The target is the DUF4367 domain-containing protein from Qingrenia yutianensis.

Target sequence: MQIPNPLVEYKTVDEAKNTLSFDAPVPTFVPDGYKIDYVGTIAGETLQIFYKNGKNEIVFRAAKGSDDISGDYNVYKNTKTVSVNGTDAKYRENVETSGAVWTKDGLTFSVYADTVISEKDASDIIASVK

Starting antibody Fv, numbered sequentially along each chain: VH: EVQLQQSGPVLVKPGASVKISCKASGYIDTDDDMHWVRQSNGKSLEWIGRIRPRSLRTSYKHNFKDKASLTVDKSSSTAYMELHSLTSEDSAVYYCARDPFEYWGQGTTLTVSS VL: QAVVTQESALTTSPGETVTLTCRSSTGAINLNTNLNWVQEKPDHLFTGLIAGFNIRHPGVPARFSGSLIGDKAALTITGAQTEDEAIYFCALPLLFNLVFGGGTKLTVL

Backbone model:
Amino acid sequence: MQIPNPLVEYKTVDEAKNTLSFDAPVPTFVPDGYKIDYVGTIAGETLQIFYKNGKNEIVFRAAKGSDDISGDYNVYKNTKTVSVNGTDAKYRENVETSGAVWTKDGLTFSVYADTVISEKDASDIIASVK
Amino acid sequence: EVQLQQSGPVLVKPGASVKISCKASGYIDTDDDMHWVRQSNGKSLEWIGRIRPRSLRTSYKHNFKDKASLTVDKSSSTAYMELHSLTSEDSAVYYCARDPFEYWGQGTTLTVSS
Amino acid sequence: QAVVTQESALTTSPGETVTLTCRSSTGAINLNTNLNWVQEKPDHLFTGLIAGFNIRHPGVPARFSGSLIGDKAALTITGAQTEDEAIYFCALPLLFNLVFGGGTKLTVL
């Protein structure tokens, strides 16, 4: 007997969203060259989307609540608050990784890249989550 | 019974490339990721990356993005890892392992010697 | 970057219960981490013991169990056997990485 893996992959974003107890907003913009590589859920509670451009990745997560759900435990040298359409996001970067976390309408979000993406690209992703 | 059989030991000079094979036999779920891991100094394990055989999706640890390339030949049930621009620091035993790490290959010793 | 810490060595005796731990330097281990335990026996013989921090792989003896204890993952061997002498690694999936602990050498005397 196999006990379910908390990570469950789906074929489409809509399939994954339909398994959640909330209507998960998702990015409508990603930087040029990034395409969806993986869509899934974590423990039936968190939407997770991986985008890939060559060997580079961007990960988006959305869940209910206000906790940081990014799974990011890196140490960051540069941290600041960026304001995107009236929503404050915590932007972070080091030499290898960059990303942001924010909350809106009772939901918590993260977007992270395994490269340093521009603050503008990060802001554009955040603004596109609908 | 699942078995992962890796190619034999390799001795090369710095700057070379090598390709290590990992052939699966027995019952095989082609949707399971194949991981690649190396062991240096007889104890430390370092994850290199993974490939999903069905979709060919890959992920790499950051420092291996330019070092390793993962592929699969579905018709022979063989996963491959190519390692590029080798240095003596790449000398290690390299393993394939099927997600979630239940089955491992026997290891391939790579020696990079000037 | 996260460092996954395990005891470097533990010694036990046949029939005793021993617990190995696995801790991330930067955060708590929880169900979202999907932690694995792997055994290395002499001559590079690796096998998986536990997936999802508490799910035994088929054929793994029932004396092996996985759990979460506080902010750590734990591997407990209830009634250790001499053939359990090995090196035990945890593997922790992270955001863009998978990190192995340094390994615990278990001696059974």

All structures and binding outcomes here are computed predictions, with no experimental measurement behind them.

Problem: Heavy-chain Arg54 has no steady target contact, while light-chain Leu95 rests against target Val59 and Tyr112. What do Arg54→Ser and Leu95→Pro do together?

Solution: The candidate outperforms the start in silico and becomes the reference, on which further mutations are made. Pro95, in CDR-L3, keeps both contacts and adds target Phe50, which light-chain Phe96 now reaches too. Better coverage of this hydrophobic patch may help, though neither mutation is tested alone.

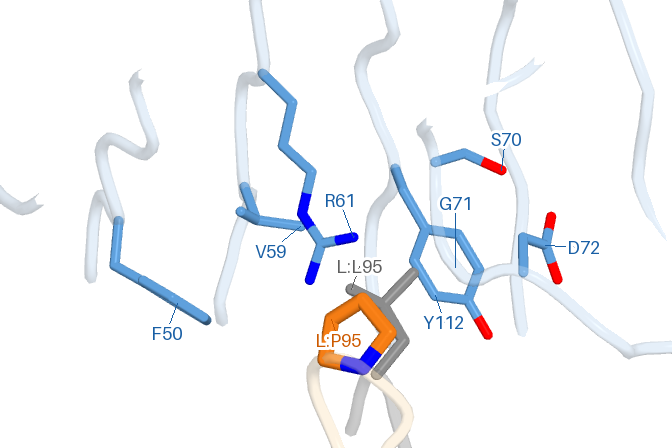
Light-chain Leu95→Pro, with the old side chain gray, the new one orange, and target residues including Phe50, Val59 and Tyr112 blue. Throughout, dashed lines are the polar contacts of just the one model drawn; the text counts only contacts that most of the models share.

Problem: Heavy-chain Ser59 hydrogen-bonds to target Glu57, and light-chain Pro95 covers target Phe50, Val59 and Tyr112. How do Ser59→Tyr and Pro95→Ile fare?

Solution: They are predicted to be strongly deleterious and are dropped. Tyr59 meets target Phe50, while Ile95 contacts target Val59, Arg61, Ser70 and Tyr112 and forms a backbone hydrogen bond with Gly71. Losing the serine's bond or the proline's rigidity may outweigh these contacts.

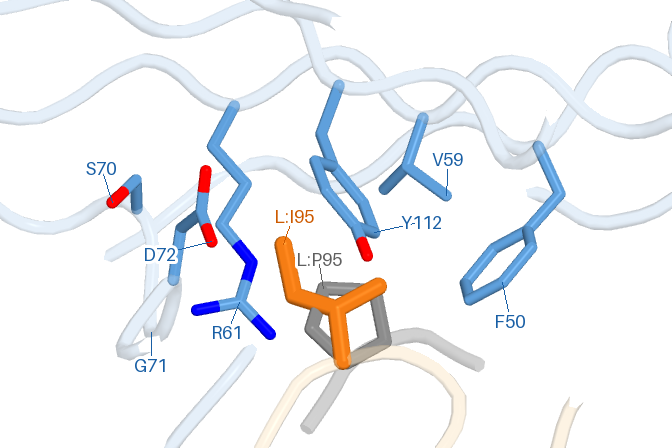
Light-chain Pro95→Ile with target Val59, Arg61, Gly71 and Tyr112.

Problem: Heavy-chain Pro100 in CDR-H3 has no steady partner, and light-chain Arg56 only grazes target Ile3. What comes of Pro100→Phe with Arg56→Phe?

Solution: The pair is predicted to be beneficial and is carried forward. Phe100 makes no steady contact, Phe56 just brushes target Met1, and some light-chain contacts disappear, so the contacts do not explain the gain.

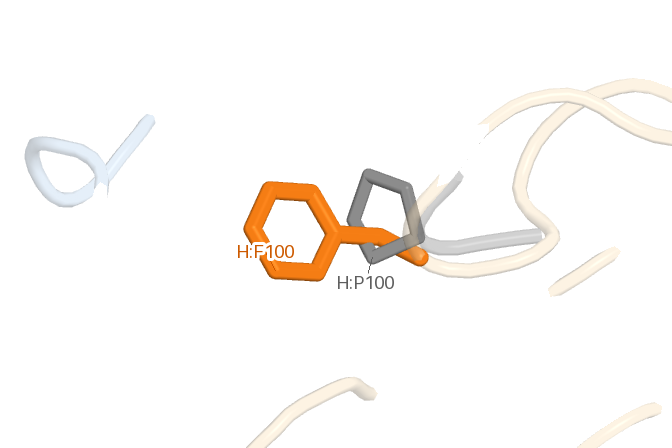
Heavy-chain Pro100→Phe, with the old binder overlaid on the new pose.

Problem: Heavy-chain Glu102 lacks a steady target contact, and light-chain Pro93 skims target Gly71. What happens with Glu102→Asp and Pro93→Gln?

Solution: This candidate underperforms by a wide margin in silico, so the reference stands. Neither new residue engages the target steadily, leaving the cause unclear.

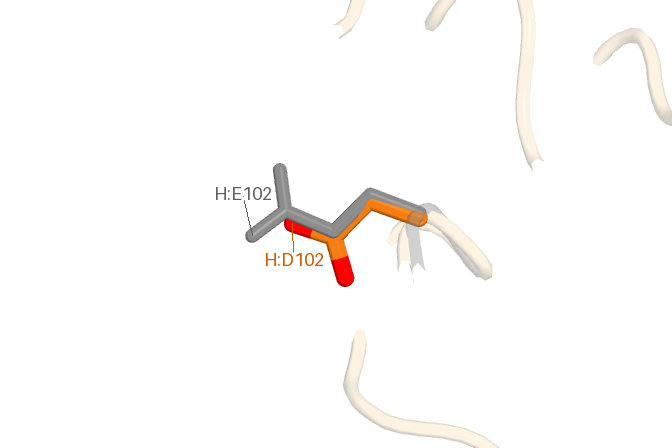
Heavy-chain Glu102→Asp, with the old binder overlaid on the new pose.

Problem: Heavy-chain Arg57 in CDR-H2 forms a salt bridge with target Asp37 and lies against Tyr38; heavy-chain Asp33 has no steady partner. What about Arg57→His with Asp33→Phe?

Solution: The combination is predicted to be deleterious and is set aside. His57 hydrogen-bonds to target Asp37 and touches Tyr38 and Phe50, while Phe33 finds no partner. The cost could come from the lost salt bridge or from an aromatic ring with no target surface to cover.

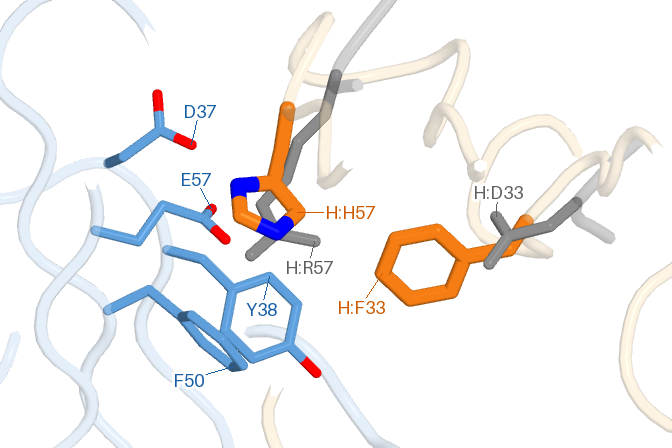
Heavy-chain Arg57→His and Asp33→Phe with target Asp37, Tyr38, Phe50 and Glu57.

Problem: Light-chain Gly27 grazes target Tyr73, while light-chain Phe96 nestles among target Phe50, Glu57 to Val59 and Tyr112 to Asp114. What follows from Gly27→Trp and Phe96→Lys?

Solution: The candidate greatly underperforms the reference in silico and is discarded. No reliable binding pose emerges. Lysine plausibly suits the largely nonpolar site poorly, although the bulky tryptophan may also disturb CDR-L1.

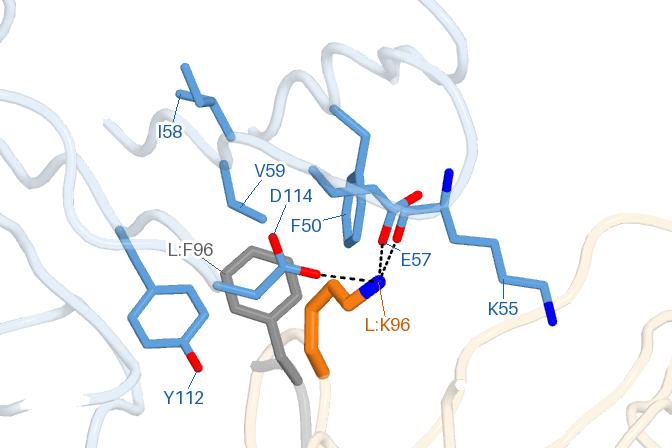
Light-chain Phe96→Lys with target Phe50, Glu57, Val59 and Tyr112.

Problem: In the light chain, Ile55 leans on target Ile3 and Pro93 lightly touches target Gly71. How do Ile55→Tyr and Pro93→Gly compare with the reference?

Solution: They underperform it in silico and are not kept. Tyr55 contacts target Gln2 instead of Ile3, and Gly93 has no steady partner. A lost hydrophobic pairing or a looser CDR-L3 could be responsible.

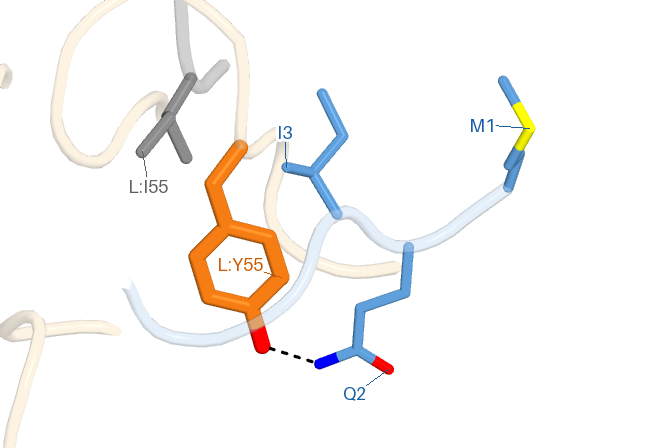
Light-chain Ile55→Tyr with target Met1, Gln2 and Ile3.

Problem: In the heavy chain, Asp32 grazes target Asn5, Arg57 engages target Asp37 and Tyr38, Thr58 hydrogen-bonds to target Lys52, and Glu102 has no steady contact. What do Asp32→Leu, Arg57→His, Thr58→Ser and Glu102→Asp do together?

Solution: The set is predicted to be beneficial, giving a new reference. Leu32 settles against target Asn5, and His57 bonds to target Asp37 while touching Tyr38 and Phe50. Ser58 preserves the threonine's bonds, and Asp102 stays unengaged. Heavy-chain Asp31 and Arg52 gain hydrogen bonds to target Asn5 and the Leu7 backbone, respectively. A closer fit along the target's N-terminal segment may explain the gain, but no single mutation can be credited.

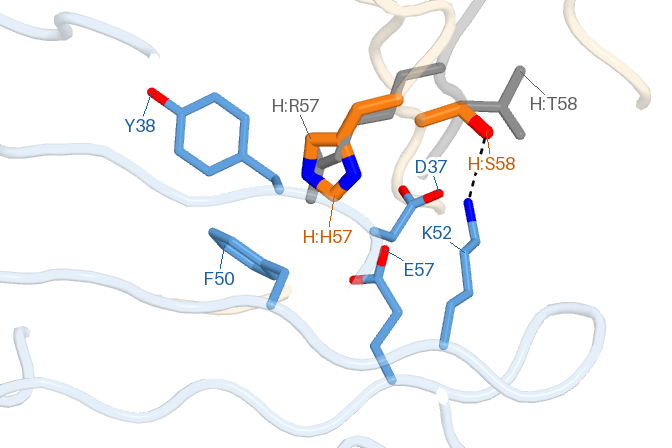
Heavy-chain Arg57→His and Thr58→Ser with target Asp37, Tyr38, Phe50 and Lys52.

Problem: Light-chain Thr26 and the backbone of Ala28 both hydrogen-bond to target Tyr73, and Thr26 also touches target Val75. What is the effect of Thr26→Val with Ala28→Phe?

Solution: The predicted effect is strongly deleterious, and both are rejected. Val26 still touches target Tyr73 and Val75 but lacks a hydroxyl, and Phe28 scarcely reaches Tyr73. Both hydrogen bonds vanish, along with packing from light-chain Ala2 and Ser24, suggesting that this target loop needs precisely placed polar partners.

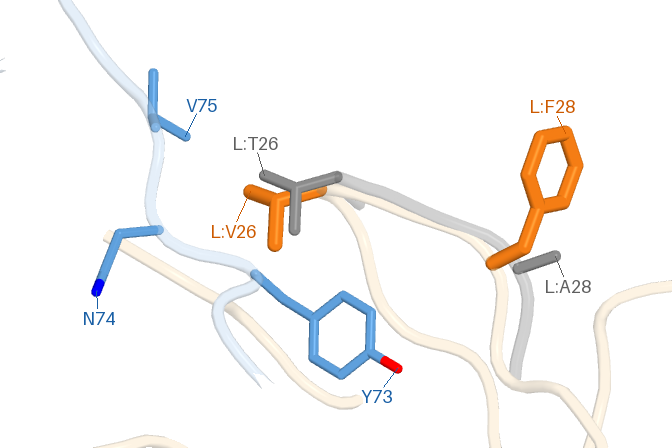
Light-chain Thr26→Val and Ala28→Phe with target Tyr73, Asn74 and Val75.

Problem: Heavy-chain Ser58 and Ser59 bond to target Lys52 and Glu57, respectively. Light-chain Phe56 skims target Ile3, and light-chain Phe96 sits by target Val59 and Tyr112. What results from Ser58→Gly, Ser59→Leu, Phe56→Leu and Phe96→His?

Solution: In silico the candidate underperforms severely, leaving the reference unchanged. Its pose is too uncertain to assign contacts. Removing the serine hydroxyls while making the Phe96 ring smaller and more polar may weaken neighboring anchors at once.

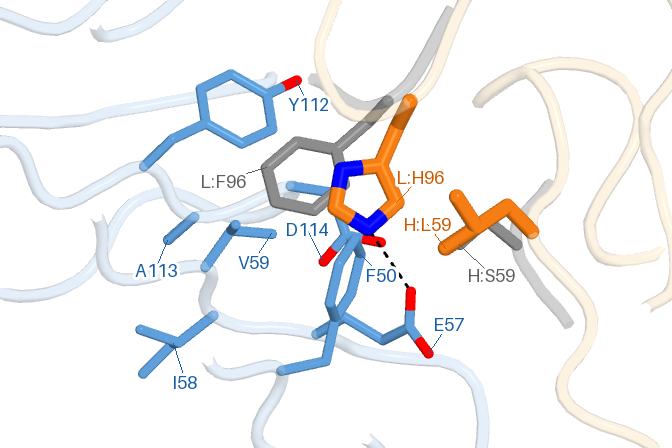
Light-chain Phe96→His and heavy-chain Ser59→Leu with target Glu57, Val59 and Tyr112.

Problem: Heavy-chain His57 contacts target Asp37, Tyr38 and Phe50, and light-chain Phe96 spans the target strands carrying Val59 and Tyr112. How do His57→Tyr and Phe96→Trp fare?

Solution: They are predicted to be highly deleterious and are abandoned. The binder again cannot be placed with confidence. Both residues remain aromatic, so one or both sites may lack room for a larger ring.

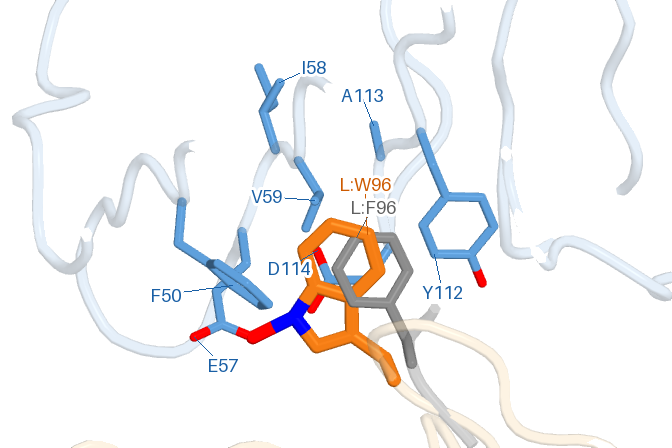
Light-chain Phe96→Trp with target Phe50, Val59 and Tyr112.

Problem: Light-chain Leu94 lies against target Tyr73, and light-chain Pro95 now rests on target Gly71. What do Leu94→Gly and Pro95→Leu bring?

Solution: The candidate underperforms in silico, and the reference holds. Leu95 touches target Val59 and Tyr112 and makes a backbone bond to Gly71, but Gly94 only brushes target Gly71 and Tyr73. Light-chain Ser24 and Ala28 also release Tyr73, so a looser hold on that tyrosine may be the cost.

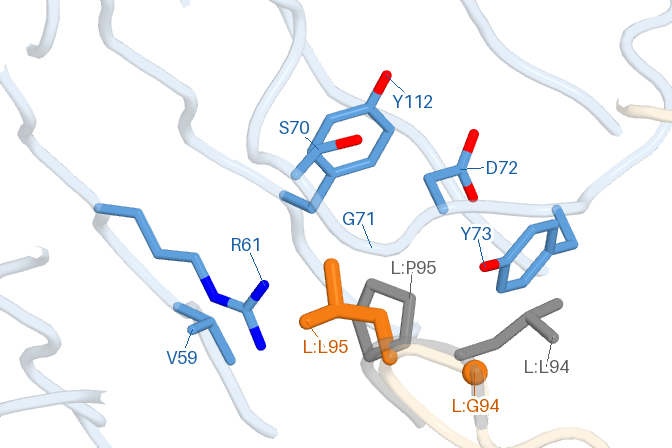
Light-chain Leu94→Gly and Pro95→Leu with target Val59, Gly71, Tyr73 and Tyr112.

Problem: Heavy-chain Arg52 forms a salt bridge with target Glu9, bonds to the Leu7 backbone and leans on Tyr38; heavy-chain Asp29 has no steady contact. What happens with Arg52→Leu and Asp29→Phe?

Solution: The mutations are predicted to be deleterious and are left behind. Leu52 retains only target Tyr38, and Phe29 stays unengaged. Heavy-chain Ser54 picks up a hydrogen bond to target Glu9, probably too little to replace the arginine's polar contacts.

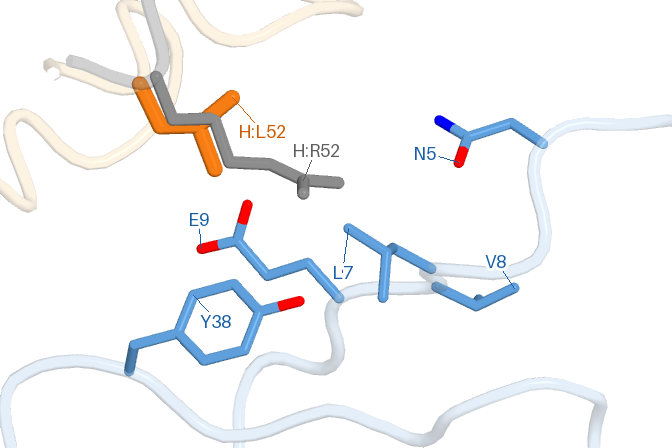
Heavy-chain Arg52→Leu with target Leu7, Glu9 and Tyr38.

Problem: In the heavy chain, Tyr27 touches target Gln2, Ser54 grazes target Glu9, and Phe100 now covers target Asn5 to Leu7. Light-chain Leu94 meets target Tyr73. What comes of Tyr27→Phe, Ser54→Asp, Phe100→Arg and Leu94→Pro?

Solution: This set underperforms heavily in silico and is not adopted. Phe27 and Pro94 lose their partners, Arg100 lies on target Ile3 and Pro6, and Asp54 puts a negative charge beside target Glu9. Charge repulsion and fewer contacts with target Tyr73 may both contribute.

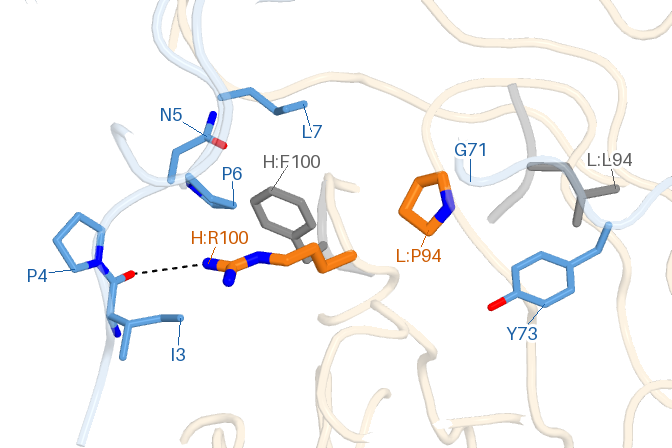
Heavy-chain Phe100→Arg and light-chain Leu94→Pro with target Ile3, Pro6 and Tyr73.

Problem: Heavy-chain Ser58 bonds to target Lys52 through both backbone and side chain, and light-chain Pro95 contacts target Gly71. What about Ser58→Ile with Pro95→Gly?

Solution: A large deleterious effect is predicted, so the reference stays. Ile58 keeps only the backbone bond, and Gly95 makes only glancing contacts. The binder shifts, gaining contacts with target Asn5 and Pro6 but breaking the salt bridge from heavy-chain Arg52 to target Glu9. The hydroxyl, the rigid proline or both may help set its orientation.

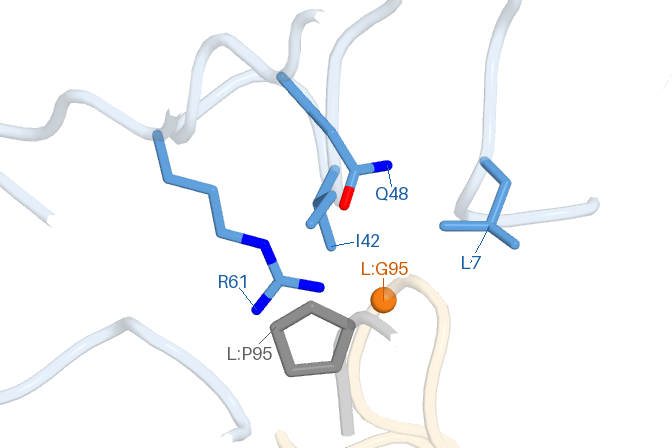
Light-chain Pro95→Gly with target Leu7, Ile42, Gln48 and Arg61, the old binder overlaid on the new pose.

Problem: Heavy-chain Asp99 just reaches target Leu7, and light-chain Pro93 grazes target Gly71. How do Asp99→Gln and Pro93→Gln fare?

Solution: The candidate outperforms the reference in silico and replaces it. Gln99 hydrogen-bonds to target Asn5, Gln93 still only skims target Gly71, and heavy-chain His57 moves its hydrogen bond from target Asp37 to Glu57. The longer, neutral amide of Gln99 plausibly suits the asparagine, though its effect is not isolated.

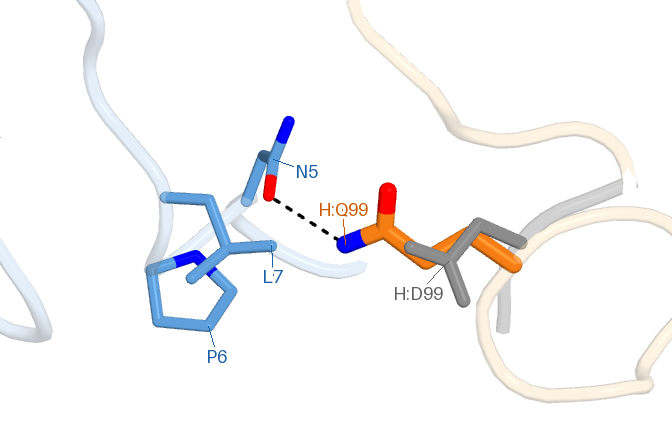
Heavy-chain Asp99→Gln with target Asn5, Pro6 and Leu7.

This last candidate is the best overall and far outperforms the start in silico. It carries heavy-chain Asp32→Leu, Arg54→Ser, Arg57→His, Thr58→Ser, Asp99→Gln, Pro100→Phe and Glu102→Asp, with light-chain Arg56→Phe, Pro93→Gln and Leu95→Pro.

Final sequence: VH: EVQLQQSGPVLVKPGASVKISCKASGYIDTDLDMHWVRQSNGKSLEWIGRIRPSSLHSSYKHNFKDKASLTVDKSSSTAYMELHSLTSEDSAVYYCARQFFDYWGQGTTLTVSS VL: QAVVTQESALTTSPGETVTLTCRSSTGAINLNTNLNWVQEKPDHLFTGLIAGFNIFHPGVPARFSGSLIGDKAALTITGAQTEDEAIYFCALQLPFNLVFGGGTKLTVL

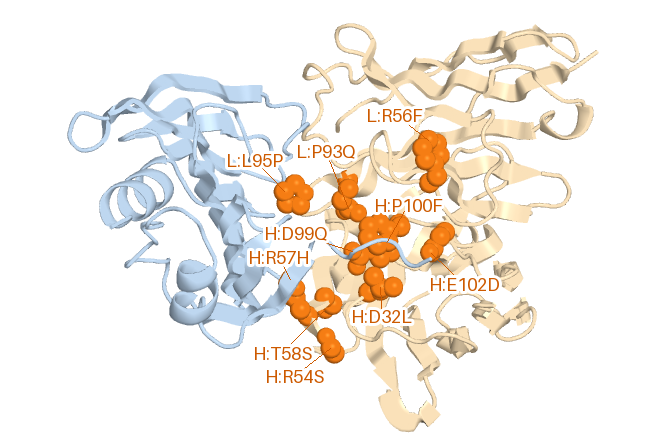
The final complex, with the target pale blue, the binder pale orange and side chains that differ from the start as orange spheres.

In the light chain, the predictions favor phenylalanine at 96 and rigid proline at 95 over the target patch of Phe50, Val59 and Tyr112. They also favor enclosing target Tyr73 with hydrophobic Leu94, the Thr26 hydroxyl and the Ala28 backbone, and pairing Ile55 with target Ile3.

In the heavy chain, they favor positively charged Arg52 opposite target Glu9, and small hydroxyl side chains at 58 and 59 for target Lys52 and Glu57. The best design adds Leu32, Gln99 and Phe100 along the target's N-terminal segment, with His57 against target Tyr38 and Phe50. Heavy-chain framework Lys65 forms a salt bridge with target Asp114 but is never varied.

The predictions disfavor candidates that replace light-chain Phe96, even with another ring, introduce glycine into CDR-L3, remove the bonding hydroxyls or put an acid beside target Glu9. These preferences all come from combined mutations, and context matters: heavy-chain Glu102→Asp and light-chain Pro93→Gln are predicted to be strongly deleterious together in an earlier background, yet both end up in the best design.